# Editing an antibody Fv against a YcfA family protein

The target is a YcfA family protein from the Microgenomates group, or possibly one domain of it.

Target sequence: MGKLSNIRTANAVKAFEEAGFVKISQVGSHIKMRRTTQESKVQTIIIPNHKTLKEGTLRNGILRPIFMTTKEFIDLLER

Starting Fv, with heavy and light chains each numbered sequentially: VH: DVQLQESGPGLVKPSQSLSLTCSVTGYSVTSAGQWNWIRQFPGNKLEWMGYIIAIGWTVYNPSLKNRVSITRDTSKNQFFLKLNSVTAEDTARYYCTRRVSFTQYWGQGTLVTVSA VL: DIVMTQSQKFMSTSVGDRVSITCKASQNVDEFLAWYQQKPGQSPKLLIYSASSRQTGVPDRFTGSGSGTDFTLTINNMKSEDLADYFCQQKNGPPPTFGAGTKLELK

The predicted pose of the binder on its target:
């Protein structure tokens, strides 16, 4: 499918902000974002600060740990 | 420029519900960020009450124990606070705020007095 | 809830002084600590996020330091426009909670 290929980092950050994430630091090569879920759980994601995100990093390093599906993420991108 | 403005009754009787409106200009209330209610008591203590986010999810301060609800009306570009069963201890200045990225936007706040 | 303690409710100071305002958390909050300034009749304004990062437009005479449980906001070369209430806030654990504030006054 490749739906997660060529995702610009700025667009991914915007999508995560729509899902309630807020930047808590931006130091060097990484952007750290955090939200509290409706179940009162804290989720933290770390996003490499490159122009584009590698699909594996996005899928396995970010989406999977916060239990966000590819469809949910794409829906946020297209908002 | 983004503006947030609180409105609602300045006086509420004990045991009733407090209802406030935040009117938003410059951005859609469905835009990214956390759309919060924060109150400031006499004596300056601040308390975060909860927020609503772009996809409609809400997160509340557990200390308010289901007394609080936050909703929105996207057609009017507004979001709302409802606080049930108020007492004099709920007398405070109520602010609506938006937090996105490292930026925060605050309304000017509206005073609500709970008195018989 | 994580309790944030600002042990000094009032601080007397003079223009030109170096002023340090402290904030202690009841448990570790890492660097997830913010400082706010509130002038009379105004809403709070974010000064410092992540313990030491200045918000856009904040003069460099404001510095934040600390991590874990002990945090300090320092104002070098205090100016009359810096007379305000100052609040810390932790954002490490829900709910985010504030200190009770420190009021800066002229001697």

All structures here are computed, and every binding outcome is a prediction drawn from them rather than a measurement.

Step 1. The binder with heavy S101G is predicted to roughly match the parent sequence, the best design so far. Heavy Ser101, in CDR-H3, hydrogen-bonds through its backbone to target Glu17. Glycine only grazes Glu17, Val22 and Lys23, while heavy Ile55 gains a contact with target Arg79. The serine side chain appears to contribute little, and the edit is not kept.

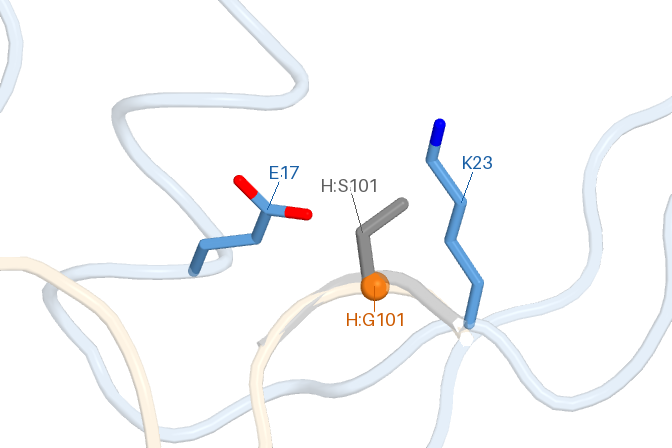
Heavy S101G beside target Glu17 and Lys23, with the old side chain in gray, the new one in orange and target residues in blue. In every panel, a dashed line is a polar contact in that particular model; the description keeps to bonds found in a majority of the models.

Step 2. Following light N92S, the binder is expected to hold the target about as tightly as the parent sequence. Light Asn92, in CDR-L3, hydrogen-bonds to Arg34 on a target strand, and serine reaches the same arginine through its backbone. Since the main chain can supply a bond, the asparagine amide seems dispensable. The parent sequence stands.

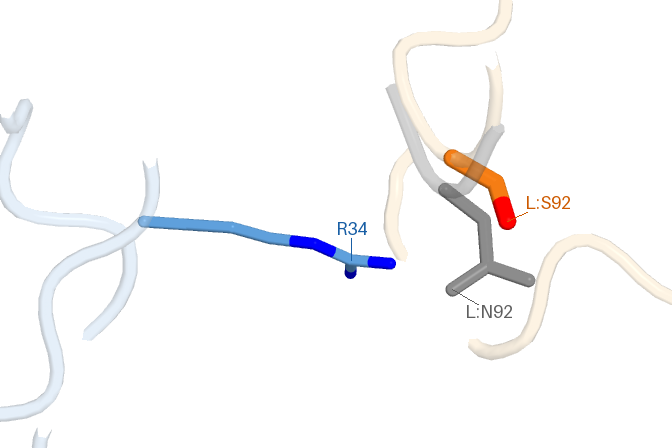
Light N92S beside target Arg34.

Step 3. Predicted engagement of the target by the light S50G + light N92S variant is essentially unchanged. Ser92 again offers its backbone to target Arg34. In CDR-L2, light Ser50 hydrogen-bonds to the backbone of target Ile24, whereas glycine merely brushes that residue. A salt bridge also appears between light Glu31 and target Lys32. Loss and gain may offset each other, or both may be minor. Neither edit is kept.

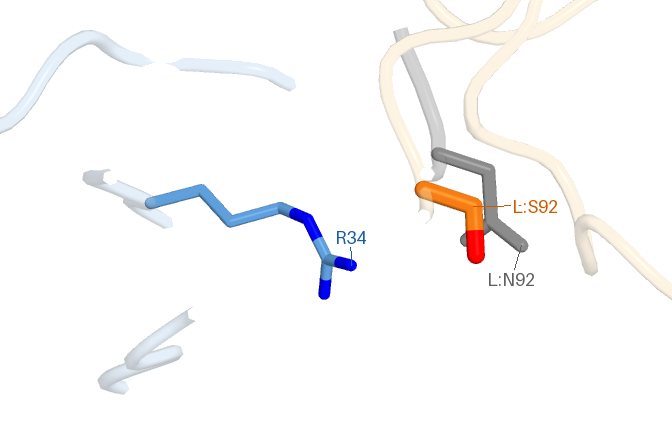
Light N92S, one edit of the pair, beside target Arg34.

Step 4. If light F32E is made, predicted binding is comparable to that of the parent sequence. Light Phe32, in CDR-L1, lies against target Ile24 and Arg34. Glutamate keeps these contacts and forms a salt bridge with the arginine, but the backbone hydrogen bond between heavy Gly33 and target Glu17 disappears. An acid suits this basic patch, yet the charge pair may only repay the loss of the ring and of that bond. Phenylalanine stays.

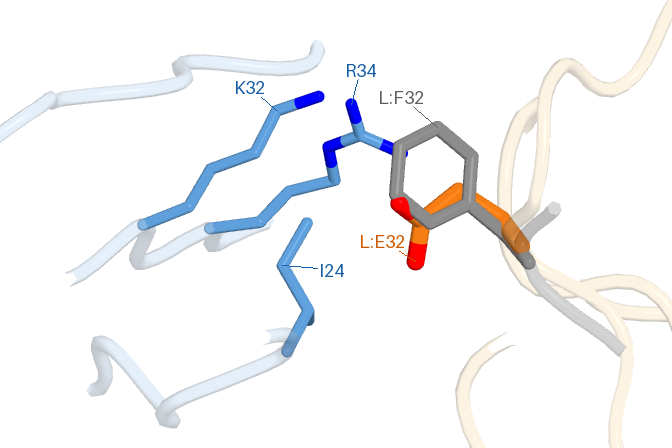
Light F32E with target Ile24, Lys32 and Arg34.

Step 5. The binder with heavy F102L + light P94R is predicted to fall far short of the parent sequence. Heavy Phe102, in CDR-H3, normally spreads across the target strand from Lys23 to Gln26, and light Pro94, in CDR-L3, rests on target Thr36 and Val42. The variant yields no reliable model of the complex. Leucine lacks the broad aromatic face, and arginine replaces a compact, rigid residue with a long cation near a basic surface. Either could be responsible, and both edits are dropped.

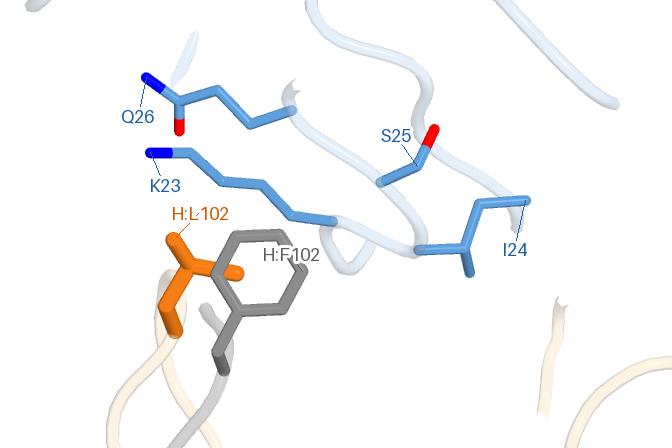
Heavy F102L, one edit of the pair, with target Lys23, Ile24, Ser25 and Gln26.

Step 6. Following heavy A54H, the binder is expected to hold the target far less tightly. Heavy Ala54, in CDR-H2, sets its methyl group against Glu18 on a target helix. With histidine, the Fv cannot be placed on the target with confidence. A plausible inference is that this close approach leaves little room for a ring. Alanine is retained.

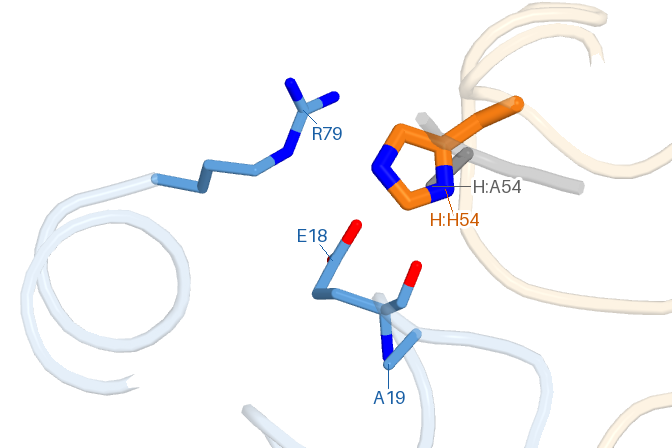
Heavy A54H with target Glu18, Ala19 and Arg79.

Step 7. Predicted engagement by the light F32Y + light N92A variant intensifies. Tyrosine preserves the ring's contacts with target Ile24 and Arg34 and extends to target Lys32, with which it forms a hydrogen bond. Ala92 bonds to Arg34 through its backbone, as serine does, and the salt bridge from light Glu31 to Lys32 appears again. This step alone cannot divide the credit between the edits. Both are carried forward in the new parent sequence.

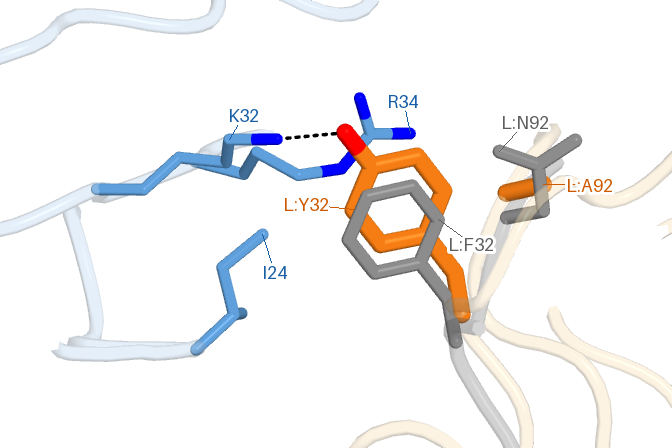
Light F32Y + light N92A with target Ile24, Lys32 and Arg34.

Step 8. If light Y32F is made, predicted binding is poorer. This reversal leaves light Ala92 in place and removes only the tyrosine hydroxyl. The ring still lies against target Ile24 and Arg34, but its contact and hydrogen bond with Lys32 are gone. The comparison isolates the hydroxyl as useful, probably because it gives the lysine a polar partner without sacrificing aromatic packing. Tyrosine stays.

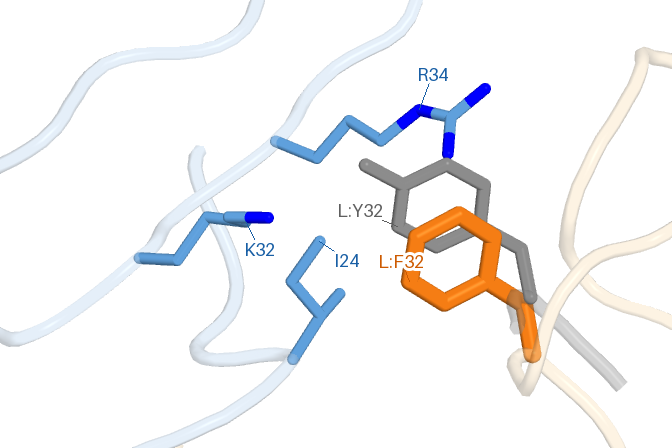
Light Y32F with target Ile24, Lys32 and Arg34.

Step 9. The binder with heavy A54W is predicted to underperform the parent sequence by a wide margin. A bulky indole replaces the methyl group that meets target Glu18, and no dependable bound arrangement emerges. Tryptophan and histidine differ in polarity but are both much larger than alanine, which points to size as the likely difficulty. The edit is discarded.

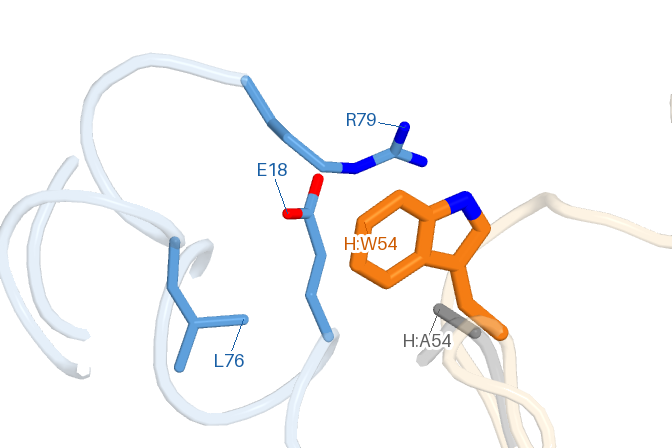
Heavy A54W with target Glu18, Leu76 and Arg79.

Step 10. Following heavy S101H, the binder is expected to hold the target less tightly. In the current parent sequence, heavy Ser101 only skims target Glu17, Val22 and Lys23. Histidine presses against these residues and hydrogen-bonds to Glu17 and the backbone of Lys23. However, heavy Gly33 loses its backbone bond to Glu17, and light Glu31 loses its salt bridge to target Lys32. The larger side chain seems to gain local contacts by disturbing the fit elsewhere, so serine is kept.

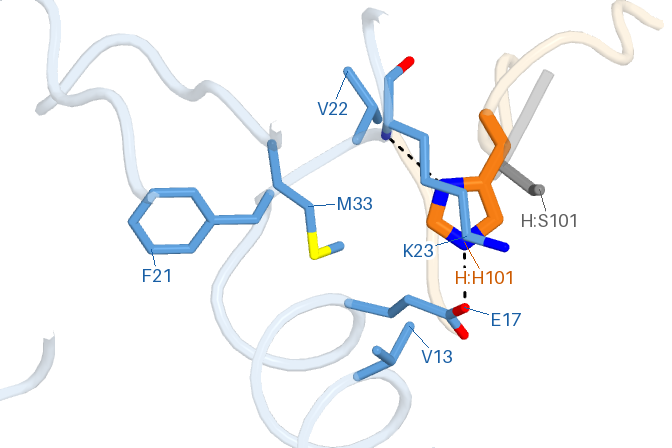
Heavy S101H with target Val13, Glu17, Phe21, Val22, Lys23 and Met33.

Step 11. Predicted engagement by the heavy T30R + heavy Y51R variant wanes sharply. Heavy Thr30, in CDR-H1, lies at the fringe of target Arg79, and heavy Tyr51, in CDR-H2, hydrogen-bonds to the backbone of target Thr36. The modelled variant has no trustworthy position on the target. Added positive charge near target arginines could be unfavorable, as could the loss of the tyrosine, but the effects cannot be separated. Neither edit is kept.

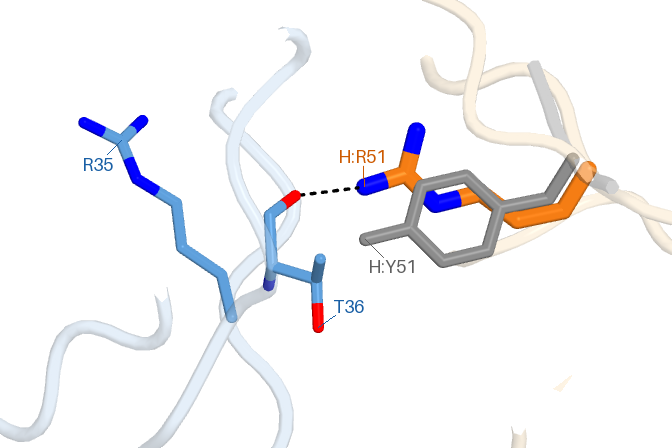
Heavy Y51R, one edit of the pair, with target Arg35 and Thr36.

Step 12. If light K91T is made, predicted binding is better. Light Lys91, in CDR-L3, makes only marginal contact with target Arg34, whereas Thr91 hydrogen-bonds to it through the backbone. Because the bond comes from the main chain, the side chain's role is probably indirect: a shorter, neutral residue may ease charge repulsion or let the loop settle toward the arginine. The edit joins the parent sequence.

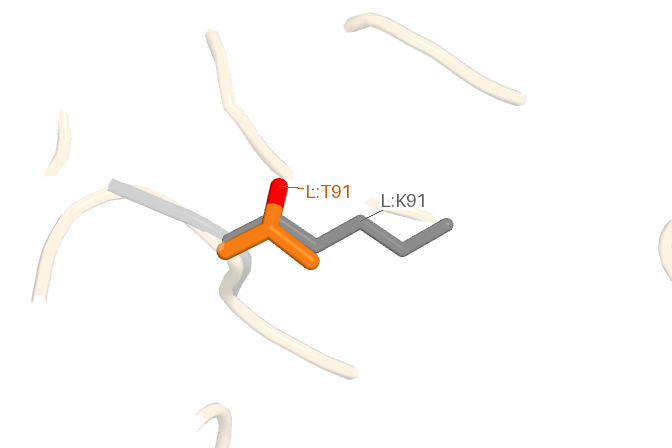
Light K91T, with no target residue close enough to be drawn.

Step 13. The binder with heavy S101W is predicted to fall far below the parent sequence. Serine sits lightly beside target Glu17, Val22 and Lys23, while tryptophan leaves the complex without a credible model. Taken with histidine, this suggests that the penalty at this position grows with bulk. Serine remains.

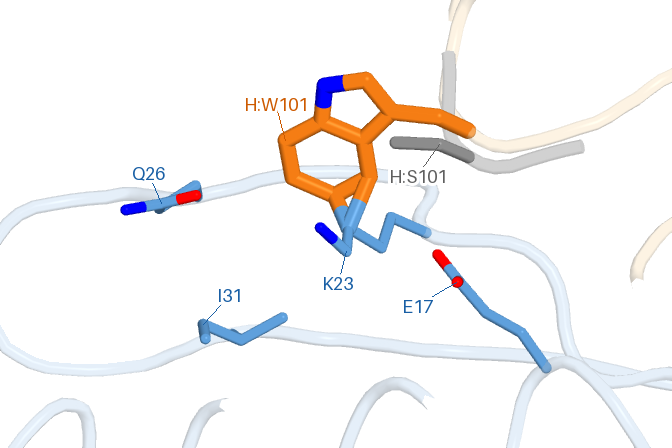
Heavy S101W with target Glu17, Lys23, Gln26 and Ile31.

Step 14. Following heavy S101G, now on the improved light chain, the binder is expected to hold the target about as tightly as the parent sequence. Glycine and serine make the same glancing contact with target Glu17, Val22 and Lys23. As in step 1, the position seems to ask for smallness more than for a hydroxyl. The edit is not adopted.

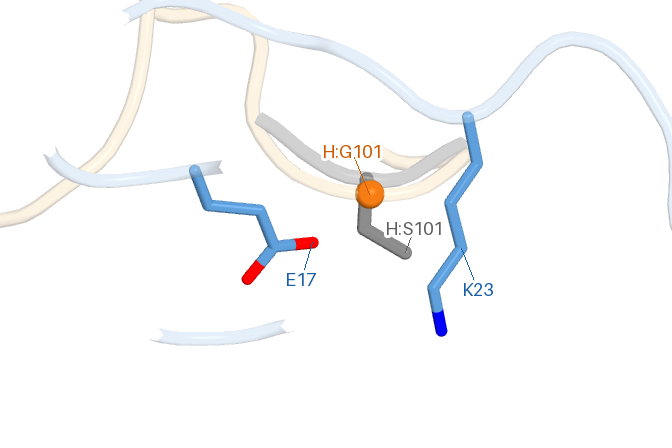
Heavy S101G with target Glu17 and Lys23.

Step 15. Predicted engagement by the heavy A54H variant of the current parent sequence wanes steeply. This time the model shows contacts. Where alanine simply rests against target Glu18, histidine lies against and hydrogen-bonds to both Glu18 and Arg79, and also bonds to the Glu18 backbone. Across the interface, light Thr91 loses its bond to target Arg34, and light Pro94 loses contact with target Ser40. Accommodating the ring may shift the whole Fv, at a cost that the local bonds do not recover. Alanine stays.

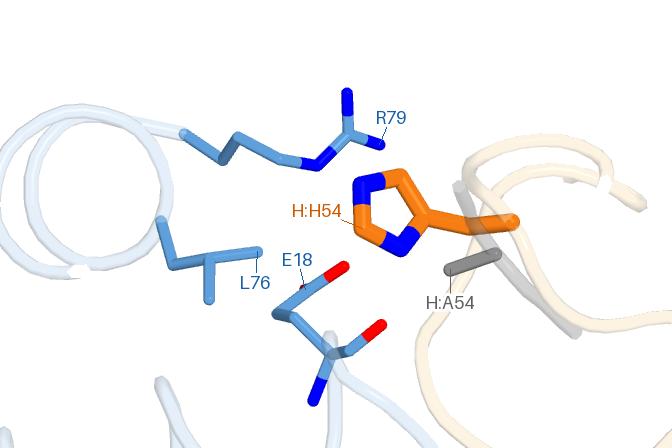
Heavy A54H with target Glu18, Leu76 and Arg79.

Step 16. If heavy A32G is made, predicted binding is better. Heavy Ala32, in CDR-H1, lies against target Glu17 and Glu18, and glycine makes only faint contact with them. The contacts do not explain the gain. Removing the methyl group may relieve crowding against the helix, or free the backbone beside heavy Gly33, which bonds to Glu17. The edit is kept.

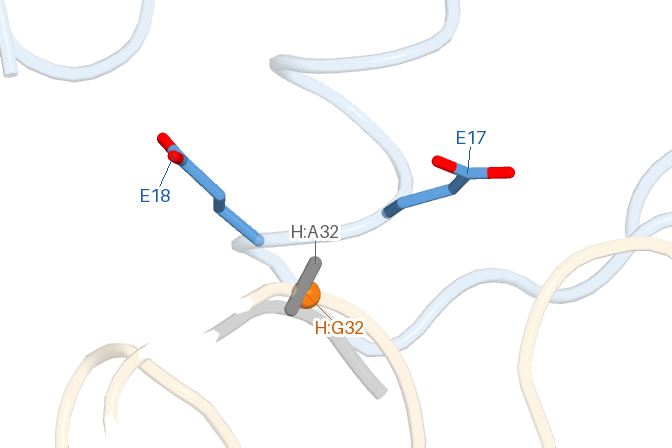
Heavy A32G with target Glu17 and Glu18.

The best design overall carries heavy A32G + light F32Y + light K91T + light N92A. It is predicted to bind far better than the starting Fv, and its interface is modelled with confidence.

Final sequence: VH: DVQLQESGPGLVKPSQSLSLTCSVTGYSVTSGGQWNWIRQFPGNKLEWMGYIIAIGWTVYNPSLKNRVSITRDTSKNQFFLKLNSVTAEDTARYYCTRRVSFTQYWGQGTLVTVSA VL: DIVMTQSQKFMSTSVGDRVSITCKASQNVDEYLAWYQQKPGQSPKLLIYSASSRQTGVPDRFTGSGSGTDFTLTINNMKSEDLADYFCQQTAGPPPTFGAGTKLELK

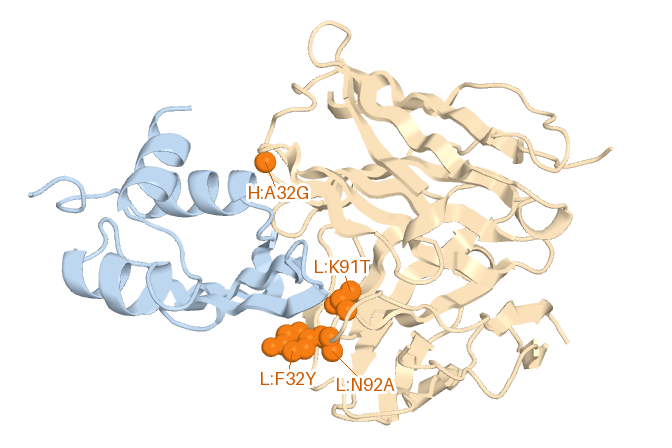
The final complex, with the target in pale blue, the binder in pale orange and the side chains that differ from the start as orange spheres.

On the target's basic strand surface around Lys32 and Arg34, the predictions favor an aromatic ring with a polar tip at light 32. In the final model, this tyrosine covers Ile24 and Arg34 and hydrogen-bonds to Lys32 and Arg34, while light Glu31 pairs with Lys32. Threonine is preferred to lysine at light 91, although its backbone bond does not persist in the final model. A small residue suffices at light 92, where the main chain meets Arg34.

Near the target helix bearing Glu17 and Glu18, the predictions favor small side chains: glycine at heavy 32, alanine at heavy 54, and serine or glycine at heavy 101. The rings tried at heavy 54 and 101 are best avoided, even when they add hydrogen bonds.

The rest of the modelled interface rests on heavy Phe102 across target Lys23 to Gln26, heavy Tyr51 at the Thr36 backbone, and light Pro94 against Thr36, Ser40 and Val42. The predictions favor leaving these in place and caution against introducing arginine, though that evidence comes only from paired edits. Heavy Gly33, Gln34, Ile53, Trp57, Val59 and Arg99 also meet the target, but their preferences remain untested.